# Substitutions in a nanobody against PqqD

The target is pyrroloquinoline quinone biosynthesis protein PqqD, from Pseudomonadota.

Target sequence: MIGPDARPMLAKGVRLREDRVRGGHNLLAPEHVLRVNASSAAILALCDGARGIDEIAEILASTYQGERERIAQDVRALLADLMARRLVET

Starting nanobody, numbered sequentially: QVQLVESGGGLVQAGDSLRLSCAASGLVSRISQMGWFRQAPGREREFVASIEVNSGTTYGTDSVKGRFAISRDNAKNTMYLQMNSLKPEDTAVYYCAAQRLFNLNDDYDYWGQGTQVTVSS

The predicted pose of the binder on its target:
Amino acid sequence: MIGPDARPMLAKGVRLREDRVRGGHNLLAPEHVLRVNASSAAILALCDGARGIDEIAEILASTYQGERERIAQDVRALLADLMARRLVET
Amino acid sequence: QVQLVESGGGLVQAGDSLRLSCAASGLVSRISQMGWFRQAPGREREFVASIEVNSGTTYGTDSVKGRFAISRDNAKNTMYLQMNSLKPEDTAVYYCAAQRLFNLNDDYDYWGQGTQVTVSS
């Protein structure tokens, strides 16, 4: 479970690149590639090691329909999966 | 739950146009992107075009080379695929699909039953 003080960031060597043909983004790592959609890429663009989950959710609530708490839950779920894959760290 | 229902398929001649519709119902506020896929017999399902619900940004595969145009009517929660200059190789079952917000990968979570498009020479 990601703690309340966590400040997530992309792991070393991981880059986010837009796919202009199909849409979405490629999360590029030394040993694999993972595709993410535009809304998930917006989460990852805010993962700079300086923002907590509540701040990320607050920013996204201005762009996407939904309650901040719901967005925060979605953010935590996405980031937990990516941490398990070693693509995001806190 | 989101339900997707396609319509507008049929039998046409090469060079003709056809417009497909996809009506979305249910929890449509949770959709981030809608798209069209097609599958010809003996082939894998392939991406055709998609549209981001929030921005209206569209994407399309090279094989439809500006012949197909995707659009969406937000008030009706309906996506369209305008198919112009149809060729026999466009013959396939066309599927409407949708992605939920904040999905980890580019998998589409919701799918329609498909509508047949047949283009005769």

All the structures and binding effects described here are computed predictions, and none is a measurement.

## Leu101 to Gly

We begin in the nanobody's CDR3, where Leu101, which rests against the target's Tyr64, becomes Gly. This is expected to hurt badly. The mutant has no reliable bound structure, probably because glycine both removes a hydrophobic contact and loosens the loop.

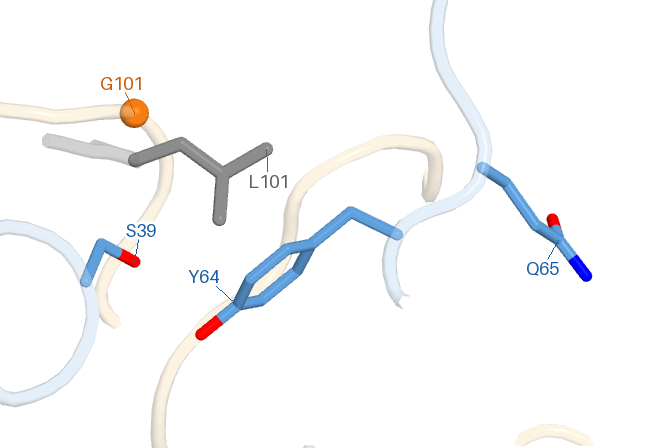
Leu101 to Gly near Ser39, Tyr64 and Gln65, with the old side chain gray, the new residue orange and the target's residues blue. Throughout, dashed lines are the polar contacts of just the one model drawn; a bond that most other predictions lack is treated as absent in the text.

## Ser32 to Gly, Leu101 to Pro, Phe102 to Tyr

Back on the starting design, Ser32 becomes Gly, Leu101 Pro and Phe102 Tyr. Ser32 grazes target Asn37 and Ser39, and Leu101 meets target Tyr64. Phe102 nestles among the target's Ser39, Ile43, Leu60, Ile71 and Asp74, while its backbone hydrogen-bonds to Ser39 and Ser40.

By the score, the mutant is far inferior, and it cannot be placed with confidence. Proline may distort the loop, or the added hydroxyl may suit a largely nonpolar site poorly, but we cannot separate the effects.

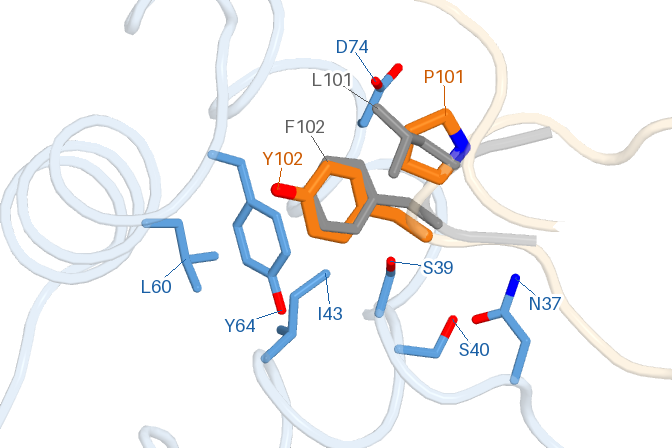
Phe102 to Tyr and Leu101 to Pro, with target residues including Ile43, Leu60, Tyr64 and Asp74.

## Tyr59 to Arg, Leu101 to Ile, Phe102 to Ser

Tyr59 in CDR2, lying along target Arg20 through Gly23, now becomes Arg, while the same two hydrophobic CDR3 residues, Leu101 and Phe102, become Ile and Ser. The combination is expected to hurt severely, and no dependable binding geometry emerges. Losing the well-packed phenyl ring is one plausible cause.

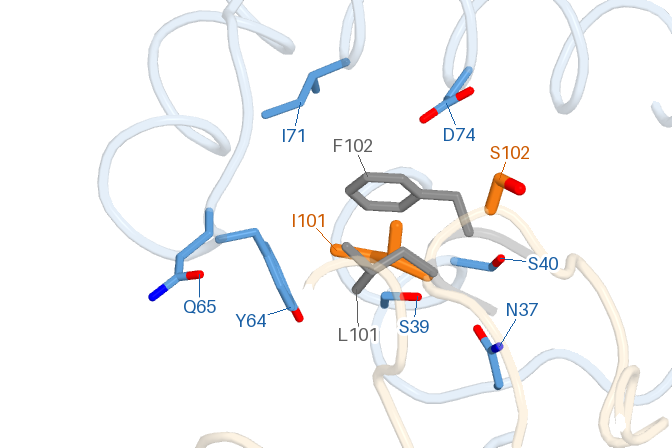
Phe102 to Ser and Leu101 to Ile, overlaid on the earlier pose near target Ser39, Tyr64, Ile71 and Asp74.

## Tyr108 to Val

Tyr108 in CDR3 only brushes the target's Arg22. Replacing it with Val gives a mutant that is inferior by the score. Valine makes no lasting target contact, although binder Gln99 gains packing against target Asn37. The contacts explain little here; perhaps the ring supports the loop's shape.

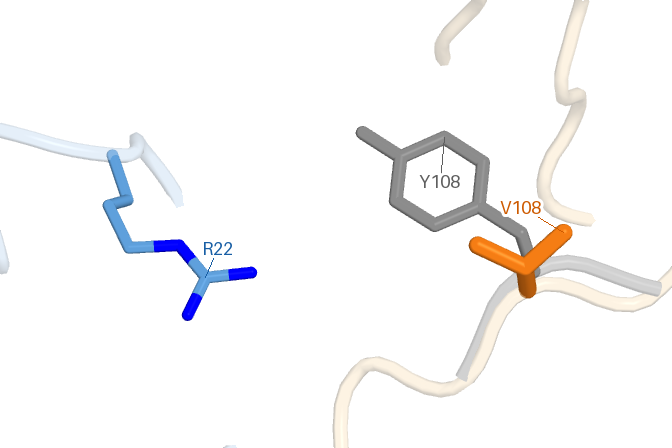
Tyr108 to Val beside target Arg22.

## Tyr59 to Val, Leu101 to Gly, Leu104 to Lys

Next, Val replaces Tyr59 beside target Arg20 through Gly23, and Gly replaces Leu101 beside target Tyr64. Lys replaces Leu104, which touches the target's Leu34, Leu78, Asp81 and Leu82.

The result is far inferior by the score, with no trustworthy model of the complex. Gly101 alone is enough to do that, so we learn little about the other two substitutions.

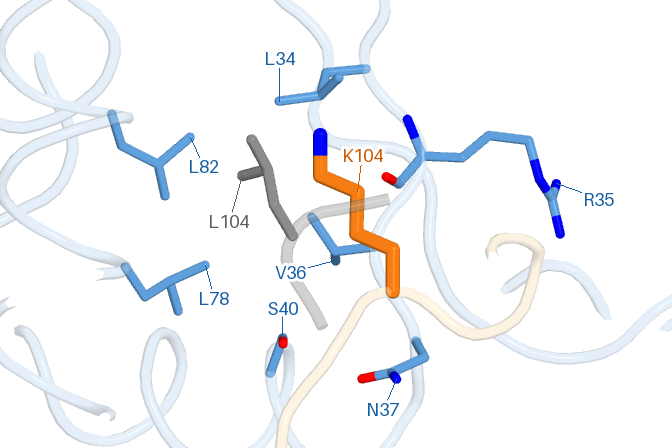
Leu104 to Lys, overlaid on the earlier pose near target Leu34, Val36, Leu78 and Leu82.

## Arg100 to Leu

Arg100 in CDR3 hydrogen-bonds to target Asn37 through its backbone. What happens if it becomes Leu? Predicted binding is essentially unchanged. The bond survives, presumably because it needs no particular side chain, and binder Gln99 gains packing on that same asparagine. The starting nanobody remains the best design so far.

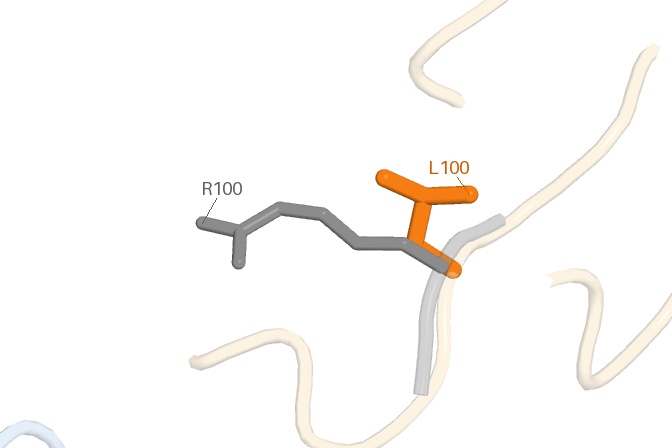
Arg100 to Leu, with no target residue near enough to draw.

## Ser32 to Asp

We return to CDR1 and put Asp in place of Ser32, which makes only glancing contact with target Asn37 and Ser39. This substitution is expected to help greatly.

Asp32 presses against Asn37 and hydrogen-bonds to both the backbone and side chain of Ser39. Binder Asn105 also gains a backbone-to-backbone bond with target Arg35. Ser39 lies near the start of a target helix, where free backbone NH groups welcome a carboxylate, which likely explains the gain. We carry Asp32 forward.

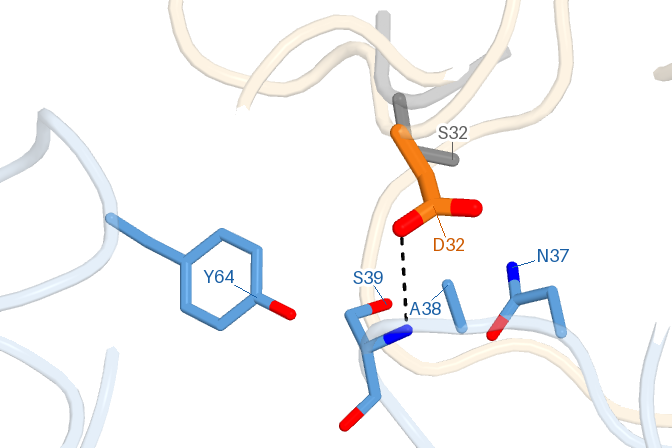
Ser32 to Asp with target Asn37, Ala38, Ser39 and Tyr64.

## Leu104 to Arg

In the Asp32 design, Leu104 touches the target's Leu34, Leu78 and Leu82. Changing it to Arg is expected neither to help nor to hurt, and we keep Leu.

Arginine lies against target Leu78 and Asp81, its long stem perhaps standing in for leucine. Binder Asn105 loses its backbone bond, while binder Phe102 gains contact with target Leu60 and Tyr64, so the effects may cancel.

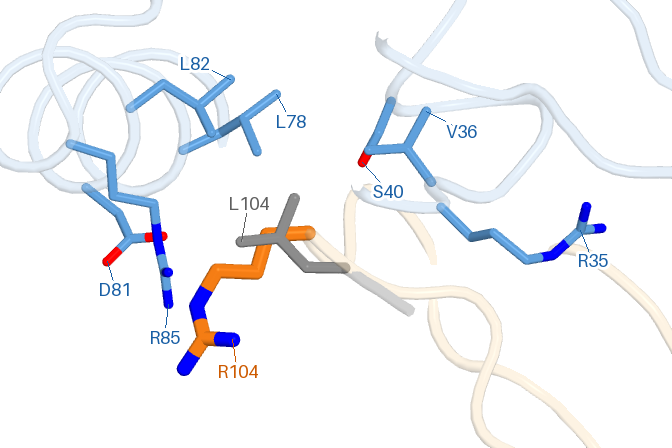
Leu104 to Arg near target Leu78, Asp81, Leu82 and Arg85.

## Arg100 to Lys

Arg100, still bonded through its backbone to target Asn37, now becomes Lys. By the score, the mutant is about level with the best design so far, and Arg stays. The bond persists, as it does with Leu, again suggesting that the main chain does the work.

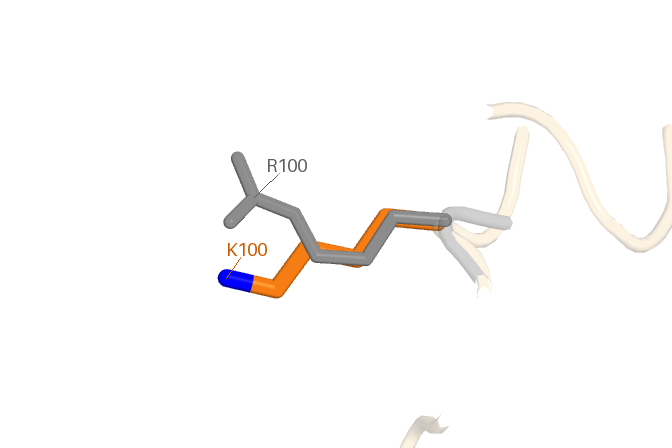
Arg100 to Lys, with no target residue within drawing distance.

## Asn103 to His

Here His replaces Asn103 of CDR3, whose backbone hydrogen-bonds to target Ser40. The predicted effect is negligible, and His is not retained. It keeps that bond and adds backbone bonds to target Asn37, but binder Arg30 loses its packing on target Arg70, possibly offsetting them.

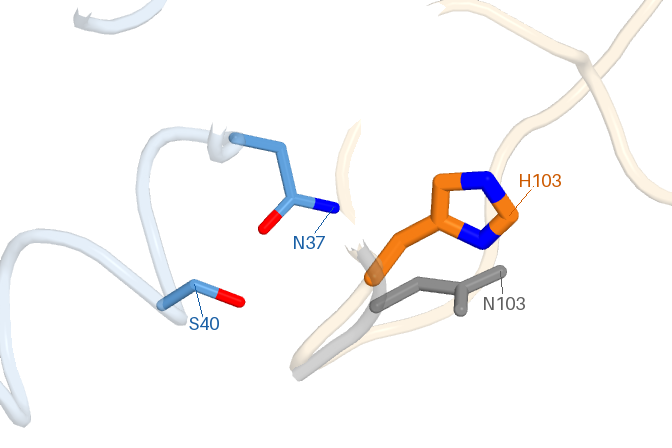
Asn103 to His beside target Asn37 and Ser40.

## Leu104 to Thr

Now the smaller, more polar Thr replaces Leu104 among target Leu34, Leu78 and Leu82. The two designs come out about equal by the score, so Leu remains. Threonine reaches only Leu78, while binder Phe102 picks up target Tyr64. Full coverage of this leucine patch appears dispensable.

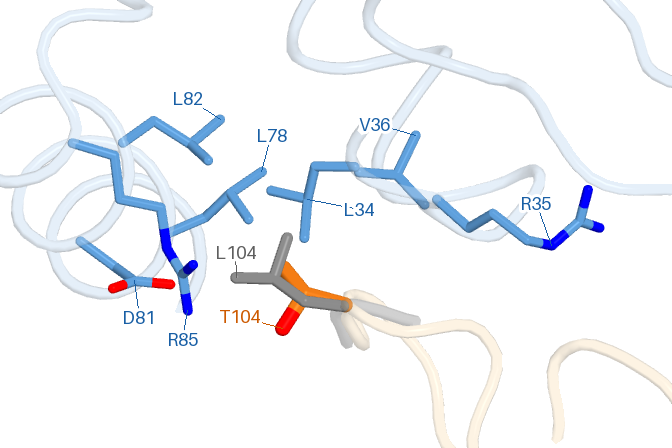
Leu104 to Thr near target Leu34, Val36, Leu78 and Leu82.

## Asn103 to Lys

Asn103, with its backbone bond to target Ser40, this time becomes Lys. The mutant is superior by the score, and Lys103 joins Asp32 in the best design so far.

Lysine makes the same backbone bonds as histidine, and binder Arg30 again loses its packing. But lysine also rests against target Asn37, while binder Asp32 and Leu101 gain contact with target Ala38 and Ser39, respectively. No salt bridge appears, so a snugger fit around the helix start is the likelier reason.

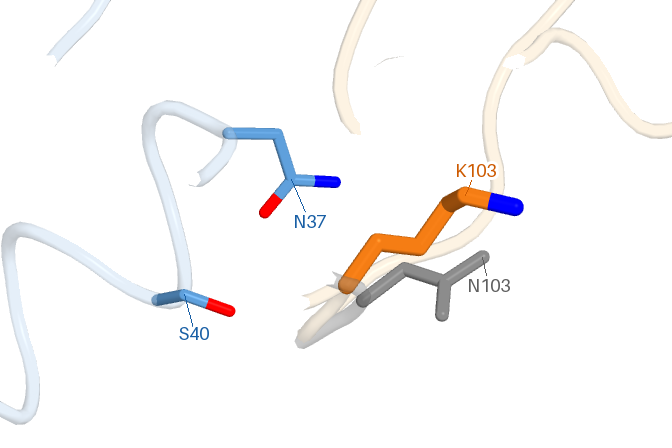
Asn103 to Lys beside target Asn37 and Ser40.

## Glu52 to Gln, Arg100 to Leu, Leu104 to Arg

Glu52 in CDR2, which touches target Ala38, becomes Gln. Arg100, bonded to target Asn37, becomes Leu, and Leu104, against the target's leucine patch and Asp81, becomes Arg. Together they are expected to hurt, and none is kept.

Arg104 forms a salt bridge with Asp81 but sits against the target's like-charged Arg85. Gln52 scarcely reaches target Gly24 and Ala38. Binder Asp32 loses its hold on Ala38 and trades packing on Asn37 for a hydrogen bond. Since Leu100 and Arg104 are each neutral in earlier designs, suspicion falls on Gln52, though it is never tested alone.

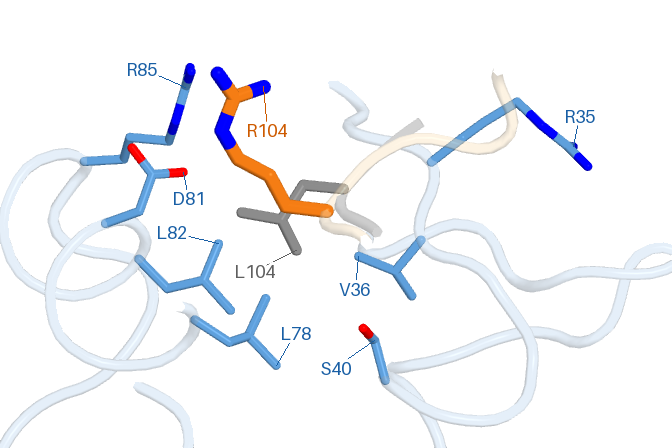
Leu104 to Arg with target residues including Leu78, Asp81 and Arg85.

## Asp32 to Asn, Asn54 to Arg, Lys103 to Pro

Asp32, gripping target Asn37 through Ser39, becomes Asn. Asn54 in CDR2, against target Tyr64, becomes Arg, and Lys103, bonded to target Asn37 and Ser40, becomes Pro.

This mutant is far inferior by the score, and its position on the target is uncertain. Asn removes the charge at the helix start and Pro removes a backbone NH. Either could be responsible, as could the bulk of Arg54.

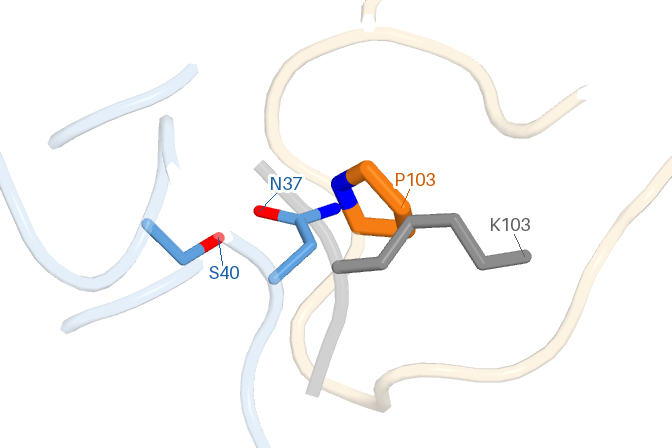
Lys103 to Pro beside target Asn37 and Ser40.

## Tyr59 to Asn

In the best design so far, Tyr59 leans on target Gly23. Substituting Asn is expected to make little difference, and Tyr stays. Asn59 hydrogen-bonds to the backbone of target Arg22, and among other shifts, binder Asp106 gains a salt bridge to that arginine. Polar contacts seem able to compensate for the ring.

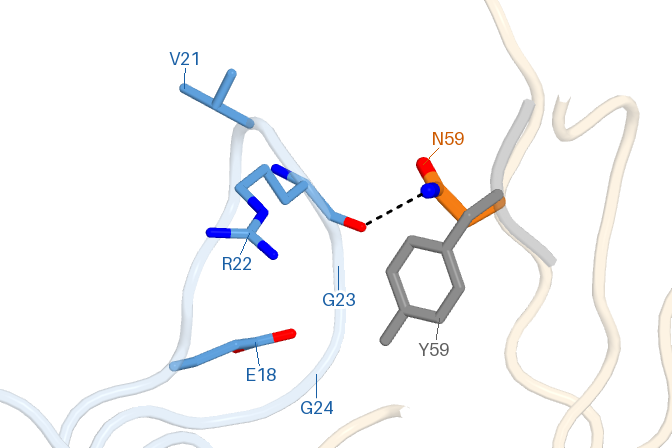
Tyr59 to Asn near target Glu18, Val21, Arg22 and Gly23.

## Ser29 to Arg, Asn54 to Val, Leu104 to Thr

Ser29 in CDR1, which skims target Tyr64 and Gln65, becomes Arg. Asn54, against that same tyrosine, becomes Val, and Leu104, on the target's leucine patch and Asp81, becomes Thr. The set is expected to help, and all three are kept.

Arg29 lies along target Gln65, Val54 against Tyr64, and Thr104 against Leu34 and Val36. Binder Arg30 also regains its packing on target Arg70. Thr104 alone is neutral in an earlier design, so the gain may come from arginine's reach or valine's nonpolar surface, but neither is isolated.

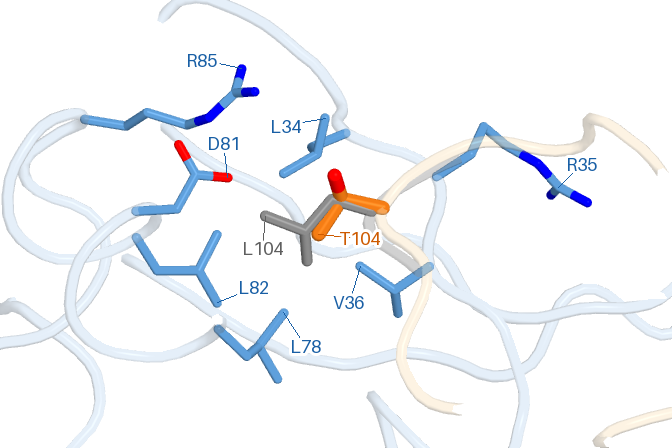
Leu104 to Thr with target residues including Leu34, Arg35 and Val36.

## Arg29, Asp32, Val54, Lys103 and Thr104 together

That last mutant is the best overall. It is far superior to the start by the score, and its interface is predicted with confidence.

Final sequence: QVQLVESGGGLVQAGDSLRLSCAASGLVRRIDQMGWFRQAPGREREFVASIEVVSGTTYGTDSVKGRFAISRDNAKNTMYLQMNSLKPEDTAVYYCAAQRLFKTNDDYDYWGQGTQVTVSS

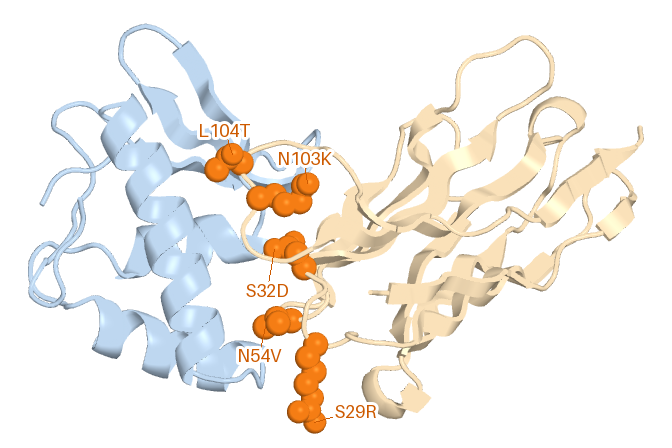
The whole final complex, with the target pale blue, the binder pale orange and side chains that differ from the start as orange spheres.

So what does PqqD want from a binder? The predictions favor a close grip on its Asn37 through Ser40, with Asp at binder position 32, Lys at 103 and backbone hydrogen bonds from CDR3. They favor keeping hydrophobic Leu101 against target Tyr64 and, on less direct evidence, aromatic Phe102 against target Ile43 and Ile71.

Around this core, the favored binder has Arg29, Glu52 and Val54, although their individual worth is untested. The same holds for the salt bridges from binder Arg30 to target Asp74 and from binder Asp106 to target Arg22 and Arg35. Other binder positions are more forgiving: 59 accepts Tyr or Asn, 100 accepts Arg, Leu or Lys, and 104 accepts Leu, Arg or Thr.

The predictions argue against Gly at 101 and Val at 108. From combined substitutions only, they also suggest avoiding proline at 101 or 103 and leaving Asp32, Glu52 and Phe102 in place.